Client: The target is a secretion system C-terminal sorting domain-containing protein from Chitinophagaceae, possibly a single domain of it.

Its sequence is: MSTSTLTEDRSQKRVQRITVYPNLVTQKKFWLQLYNVEQCVFTVQLYSLAGQQVFKHFLYHADFYSNHTILLPNHLPRGIYKVAVRYGDNHYVQPIVID

My starting minibinder, 69 residues long, is: MSKKEYKEFLKALKKIKGFAKSRAEAANLAMLYMMMLMRRRGYSIKEALEYYRRKGRKIFKKVFGGEEQ

Predicted starting complex, target first:
Amino acid sequence: MSTSTLTEDRSQKRVQRITVYPNLVTQKKFWLQLYNVEQCVFTVQLYSLAGQQVFKHFLYHADFYSNHTILLPNHLPRGIYKVAVRYGDNHYVQPIVID
Amino acid sequence: MSKKEYKEFLKALKKIKGFAKSRAEAANLAMLYMMMLMRRRGYSIKEALEYYRRKGRKIFKKVFGGEEQ
């Protein structure tokens, strides 16, 4: 139905990716990698297991790829947290454990 | 794992059950939490992961049911 590419189409649709790492945070920081996502202001929030927002940080993504170091407050107790990354009409959520 | 650590882990599992959006997410959180507990004992990351695989996974299944292998 659709026209096939001639011999081989080397280009593909670009994959979009948001990566938060590490999952076990031991040094009061984590990294946020943004790959081929909307170029806009990103809001990074951290929520406790009880749902309390304990951290909020804004950053701007203006490239095809960016990598951001997210420095966490020293006072956060060890335990389970949820990282929420909001941008445009989207959001990405990933749990982490702060040790 | 001490009795205190076991109770702490069980308490965390109950909270994870209400918090996680899927069994896979719950399992990952349980693993990371136990690794945190074992690291307090001086376990390396590798040792803590192996401890979870040997001991913690069974406890997880007891709380969340034995559906996933």

Where does it sit?

Consultant: Across target strands carrying Ile80, Lys82, Pro95 and Val97, and loops carrying Asn23, Leu24, Thr26, Leu49, Arg78 and Asp99. All structures and binding effects here are computed predictions, not experimental measurements.

Client: Binder Asn28, in helix 2, grazes target Asn23. Will Asn28Met let the binder engage the target more strongly?

Consultant: Yes, the prediction is stronger binding, making this the current lead. Met28 lightly touches target Asn23 and Pro95, so a longer, nonpolar side chain may suit this edge.

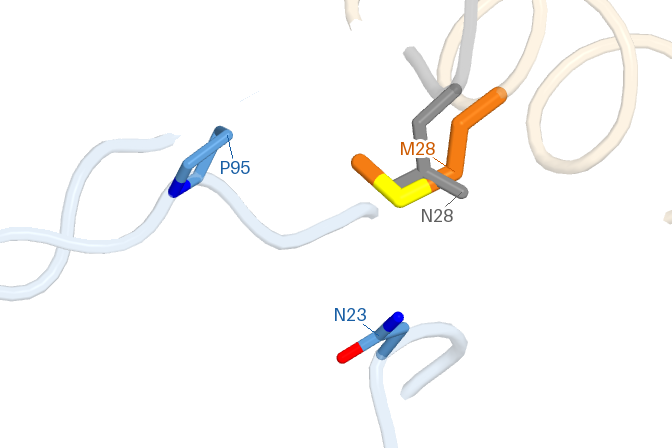
Asn28Met beside target Asn23 and Pro95, with the old side chain gray, the new one orange and target residues blue. In every panel, a dashed line is a polar contact in that particular model; a bond that most other predictions lack is treated as absent in the text.

Client: In binder helix 2, Tyr33 rests on target Ile80, and Met36 on target Arg78, Val97 and Asp99. Does Tyr33Phe/Met36Phe leave affinity intact?

Consultant: No, predicted affinity drops sharply, and no reliable bound arrangement emerges. The lost hydroxyl, the added ring or both could be responsible.

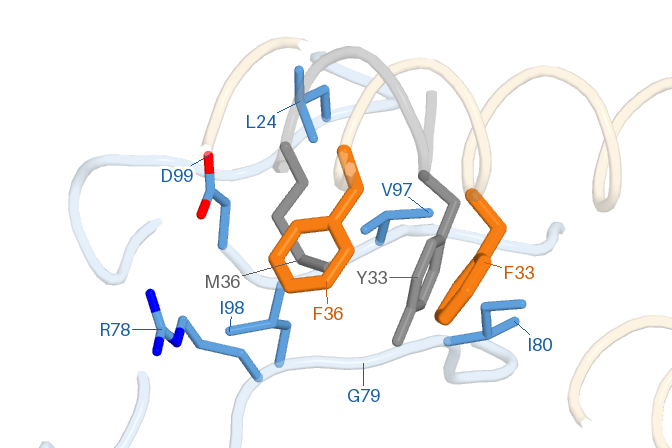
Tyr33Phe/Met36Phe near target Arg78, Ile80, Val97 and Asp99.

Client: Is binding preserved with Tyr33Asn alone, at that contact with target Ile80?

Consultant: No, predicted binding is greatly reduced, and the binder's placement is uncertain. Asparagine is probably too short and polar to cover the isoleucine.

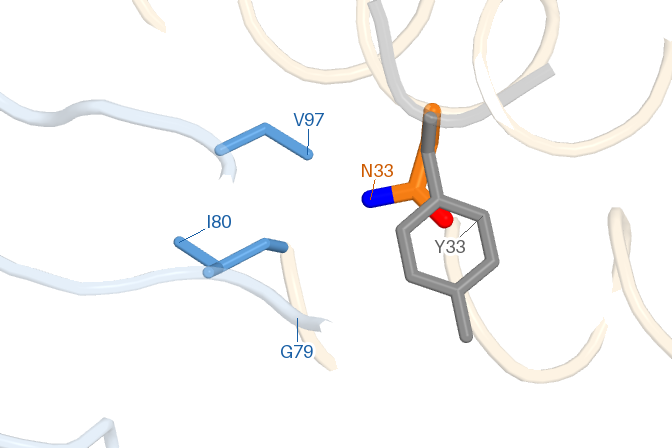
Tyr33Asn near target Gly79, Ile80 and Val97.

Client: Binder Met28 brushes target Asn23 and Pro95, while Leu32, a turn along, lies against target Asn23 and Val97. Will Met28Gln/Leu32Trp strengthen engagement?

Consultant: No, it is predicted to be far weaker, with no dependable pose. Tryptophan may overcrowd the site, though the trial doesn't separate the substitutions.

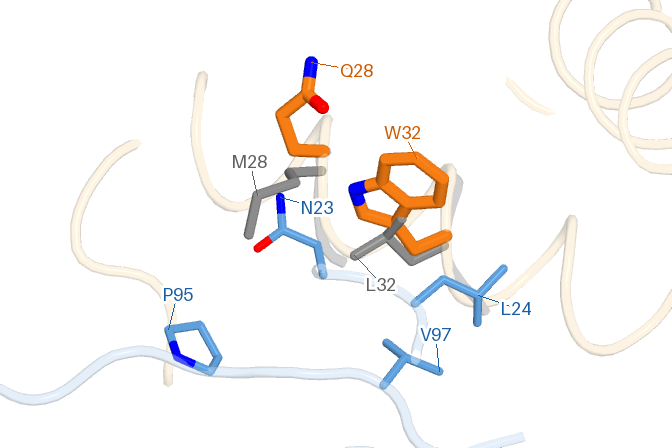
Met28Gln/Leu32Trp near target Asn23, Pro95 and Val97.

Client: Binder Arg39, in helix 2, contacts target Thr26 and forms a salt bridge with target Asp99. Does Arg39Ser leave affinity intact?

Consultant: No, computed affinity falls steeply, and the complex is poorly defined. Perhaps serine is too short to reach those residues and nothing compensates.

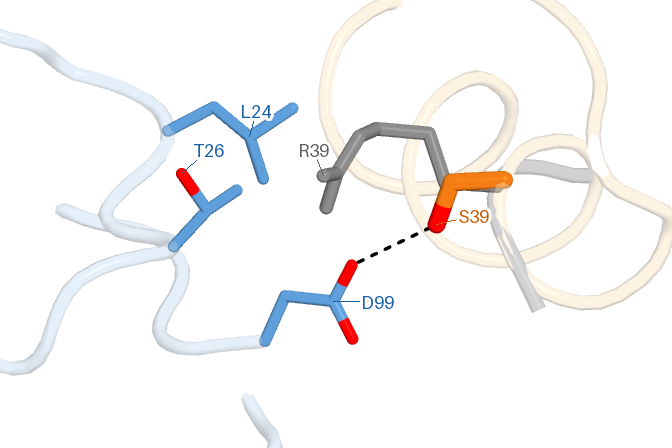
Arg39Ser near target Leu24, Thr26 and Asp99.

Client: Binder Lys15, in helix 1, leans on target Leu49, and binder Tyr33 covers target Ile80. Is binding preserved in Lys15Phe/Tyr33Met?

Consultant: No, it is predicted to be much reduced, without a trustworthy pose. Losing the tyrosine is a plausible cause, given Tyr33Asn, but Phe15 may contribute.

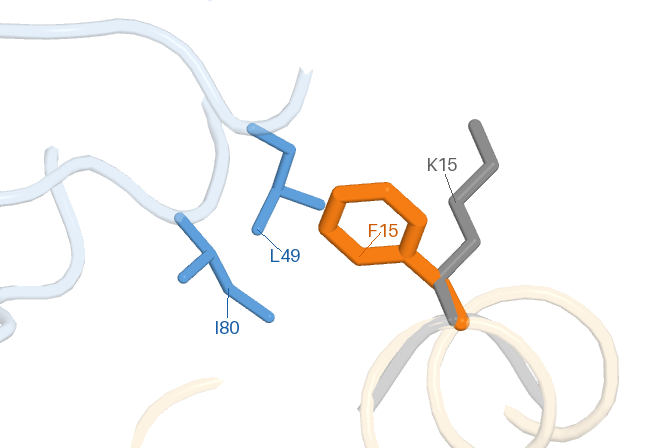
Lys15Phe near target Leu49 and Ile80, with the variant overlaid on the earlier design's pose.

Client: Binder Ser22, in a loop, has no persistent target contact; Met35, in helix 2, sits against target Leu24. Will Ser22Asn/Met35Ala engage more strongly?

Consultant: Yes, more strongly by prediction, and it becomes the current lead. Asn22 makes no lasting contact either, and Ala35 only skims target Leu24. The contacts don't explain the gain.

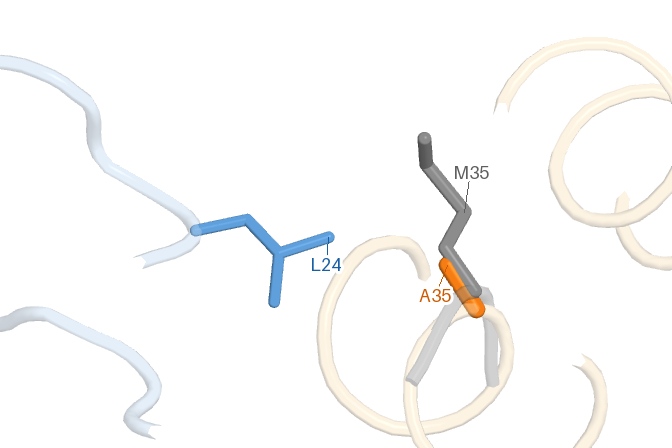
Met35Ala beside target Leu24.

Client: Binder Met28 now grazes just target Asn23, and Met31, in the same helix, has no regular target partner. Does Met28Val/Met31Ala leave affinity intact?

Consultant: No, modelled affinity drops. Contacts at both positions are unchanged, but binder Phe19, in helix 1, loses its packing against target Pro95. Shorter side chains might shift how the helices sit.

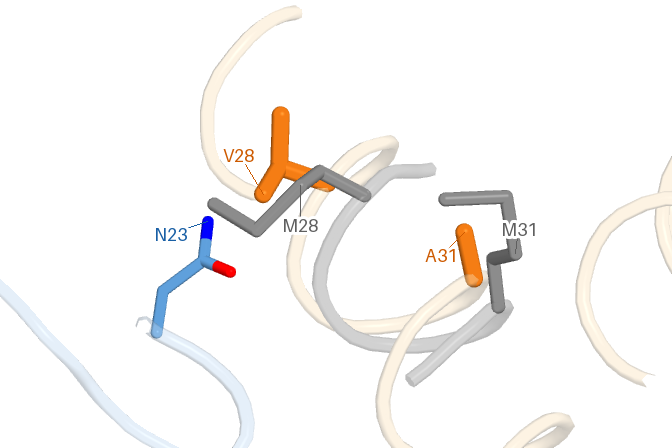
Met28Val/Met31Ala near target Asn23.

Client: Binder Leu32 meets target Asn23 and Val97, and binder Met36 spans target Arg78, Val97 and Asp99. Is binding preserved in Leu32Phe/Met36Gln?

Consultant: No, a large loss is predicted, with no convincing docked structure. Extra bulk at 32 or polarity at 36 could spoil the packing around target Val97.

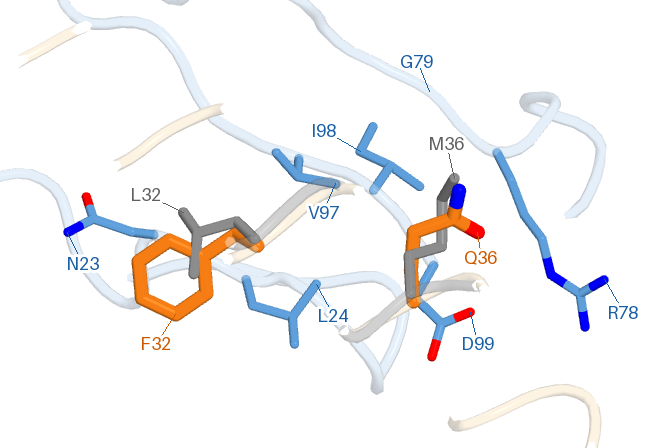
Leu32Phe/Met36Gln near target Asn23, Arg78, Val97 and Asp99.

Client: Binder Lys15 touches target Leu49, while the binder's own Leu49, in helix 3, makes no stable target contact. Will Lys15Asp/Leu49Lys strengthen engagement?

Consultant: Yes, stronger binding is expected, and both substitutions join the current lead. Asp15 still rests on target Leu49. The altered charge distribution may help, but the contacts single out neither change.

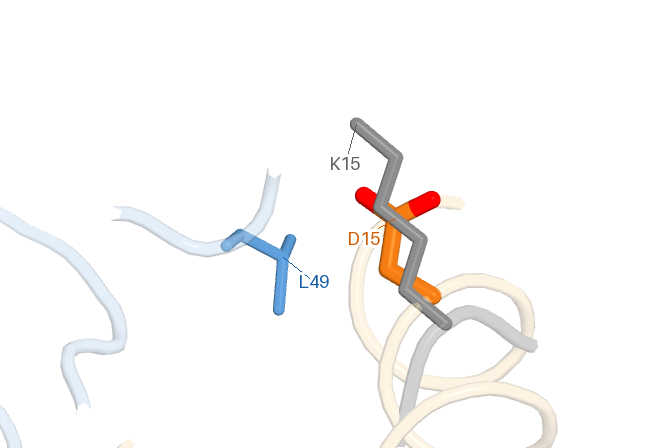
Lys15Asp beside target Leu49.

Client: Binder Glu25, in helix 2, lies on target Pro95. Does Glu25Leu leave affinity intact?

Consultant: No, predicted affinity drops. Leu25 keeps that contact and binder Glu8 gains a salt bridge to target Arg78, but binder Phe19 loses the contact it has with target Ile80 in the current lead. The binder may settle less favorably, although leucine against proline looks reasonable.

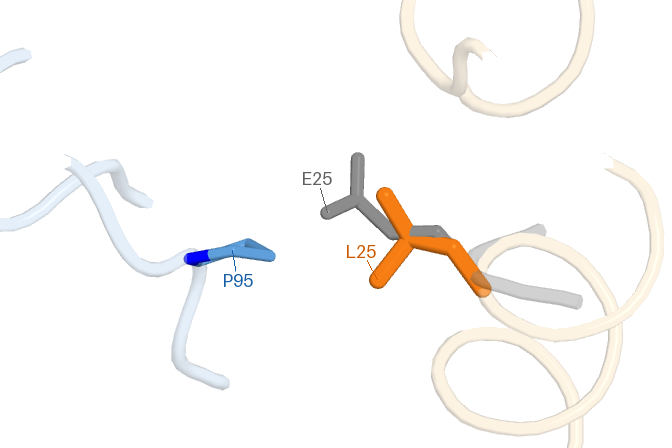
Glu25Leu beside target Pro95.

Client: Is binding preserved in Arg39Asn, which replaces the arginine contacting target Thr26 and Asp99?

Consultant: Yes, essentially preserved in the prediction, though the current lead keeps Arg39. Asn39 only brushes those residues, but salt bridges form from binder Arg40 to target Asp99 and from binder Glu8 to target Arg78. These may compensate. Arg39Ser sits in an earlier design, so the two aren't directly comparable.

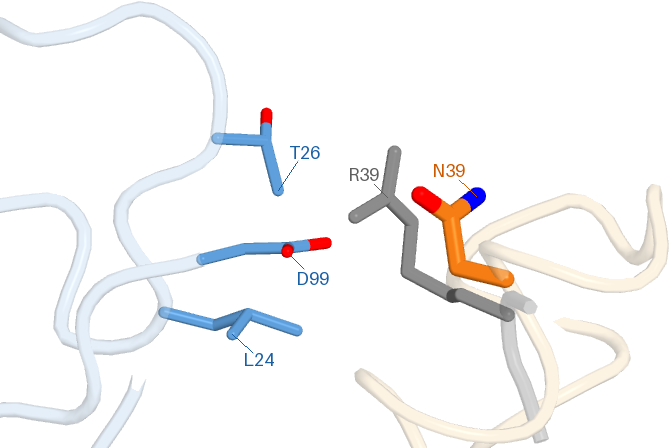
Arg39Asn near target Leu24, Thr26 and Asp99.

Client: Binder Met36 nestles against target Arg78, Val97 and Asp99. Will Met36Phe alone engage more strongly?

Consultant: No, far less strongly by prediction, with no reliable placement. This substitution is damaging even with binder Tyr33 retained, probably because a rigid ring cannot fit where flexible methionine does.

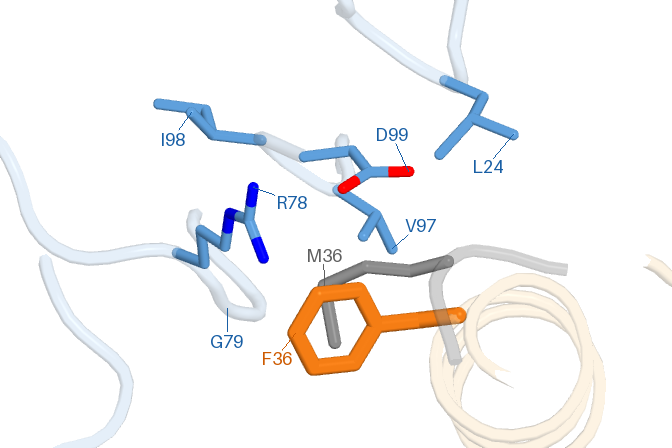
Met36Phe near target Arg78, Val97 and Asp99.

Client: Binder Ile16, in helix 1, contacts target Ile80, and binder Leu32 contacts target Asn23 and Val97. Does Ile16Tyr/Leu32Asn leave affinity intact?

Consultant: No, computed affinity drops heavily. Tyr16 reaches target Leu49, Ile80 and Pro95; Asn32 meets target Asn23, Leu24 and Val97; and binder Lys21 hydrogen-bonds to the backbone of target Val93. However, binder Asp15 loses target Leu49, and binder Phe19 loses target Ile80. Tyrosine may displace its neighbors, or asparagine may be costly to bury.

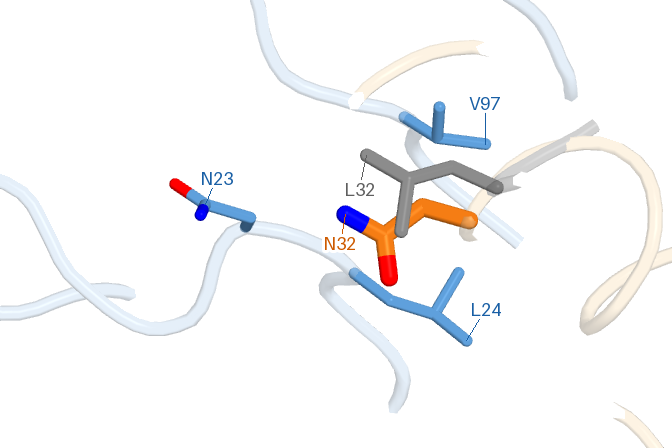
Leu32Asn near target Asn23, Leu24 and Val97.

Client: Binder Ala48, in helix 3, has no consistent target contact. Is binding preserved in Ala48Gly?

Consultant: Preserved and improved, according to the prediction, so this becomes the current lead. Gly48 also lacks a target partner, so direct contacts offer no explanation.

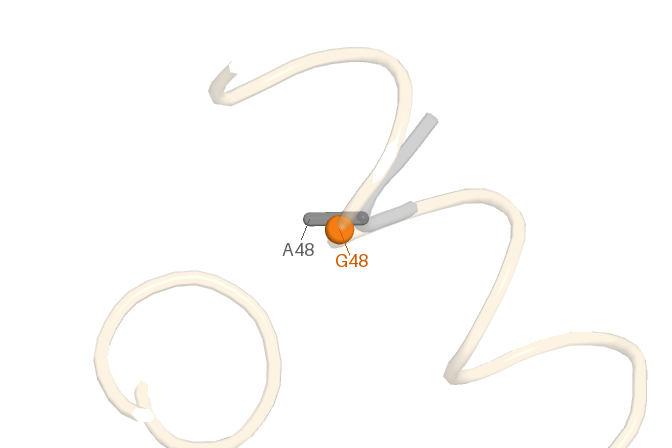
Ala48Gly, with no target residue close enough to draw.

Client: In binder helix 2, Leu29 covers target Pro95, and Arg40 presses against target Arg78 despite their like charges. Will Leu29Ser/Arg40Trp strengthen engagement?

Consultant: No, modelled binding is far weaker. Trp40 lies against target Arg78 and hydrogen-bonds to target Asp99, but Ser29 merely grazes target Pro95 and Val97. Binder Phe19 gains a backbone hydrogen bond with target Lys82 while losing target Pro95. Uncovering the proline may outweigh any relief of repulsion, though neither substitution is isolated.

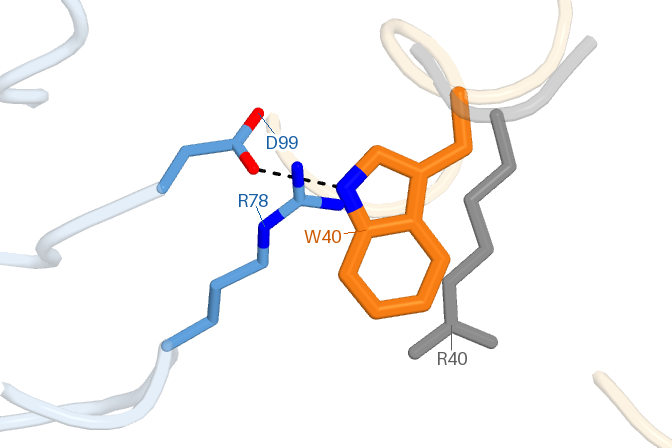
Arg40Trp beside target Arg78 and Asp99.

Client: Binder Met36 contacts target Arg78, Val97 and Asp99, now with a backbone hydrogen bond to that arginine. Does Met36Arg leave affinity intact?

Consultant: No, predicted affinity plunges. Arg36 touches the same residues and forms a salt bridge with target Asp99, but the hydrogen bond disappears. Binder Phe19 also loses target Pro95, and binder Arg40 leaves target Arg78. Placing a charge against target Val97 and Arg78 probably costs more than the bridge returns.

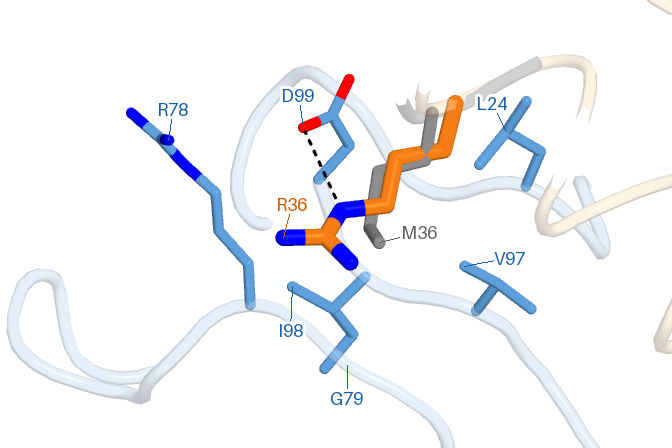
Met36Arg near target Arg78, Val97 and Asp99.

Client: Which design ranks best overall?

Consultant: The one carrying Lys15Asp/Ser22Asn/Asn28Met/Met35Ala/Ala48Gly/Leu49Lys. Its predicted binding is far better than the starting design's, and its interface is confidently modelled.

Its sequence is: MSKKEYKEFLKALKDIKGFAKNRAEAAMLAMLYMAMLMRRRGYSIKEGKEYYRRKGRKIFKKVFGGEEQ

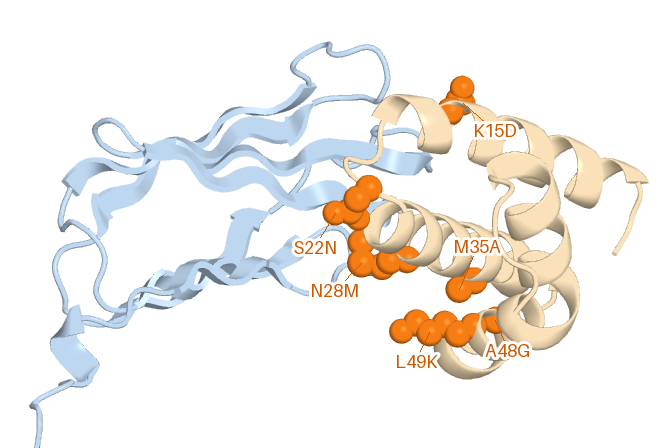
The final complex, with the target pale blue, the binder pale orange and side chains that differ from the start as orange spheres.

Client: What does this target want from a binder?

Consultant: The predictions favor closely fitted, largely nonpolar cover over its strands. Binder Ile16 and Tyr33 cover target Ile80, binder Leu29 covers target Pro95, and binder Leu32 and Met36 cover target Val97. Binder Phe19 spans target Leu49, Ile80, Lys82 and Pro95, and several poorer variants loosen that packing. Single substitutions make the clearest case for flexible, uncharged methionine at 36 and tyrosine at 33; the evidence at 16, 29 and 32 comes from paired changes.

Around the edge, they favor binder Met28, Glu25 over leucine, and a positive partner for target Asp99, such as binder Arg39. Binder position 35 can be small, and binder Ile45 contacts target Leu24 in the final design. They disfavor a ring or positive charge at binder position 36 and a small polar residue at 33, and, less certainly, aromatic or polar replacements at 32 and shortening at 29. They also argue against trading the central packing for an extra salt bridge or hydrogen bond.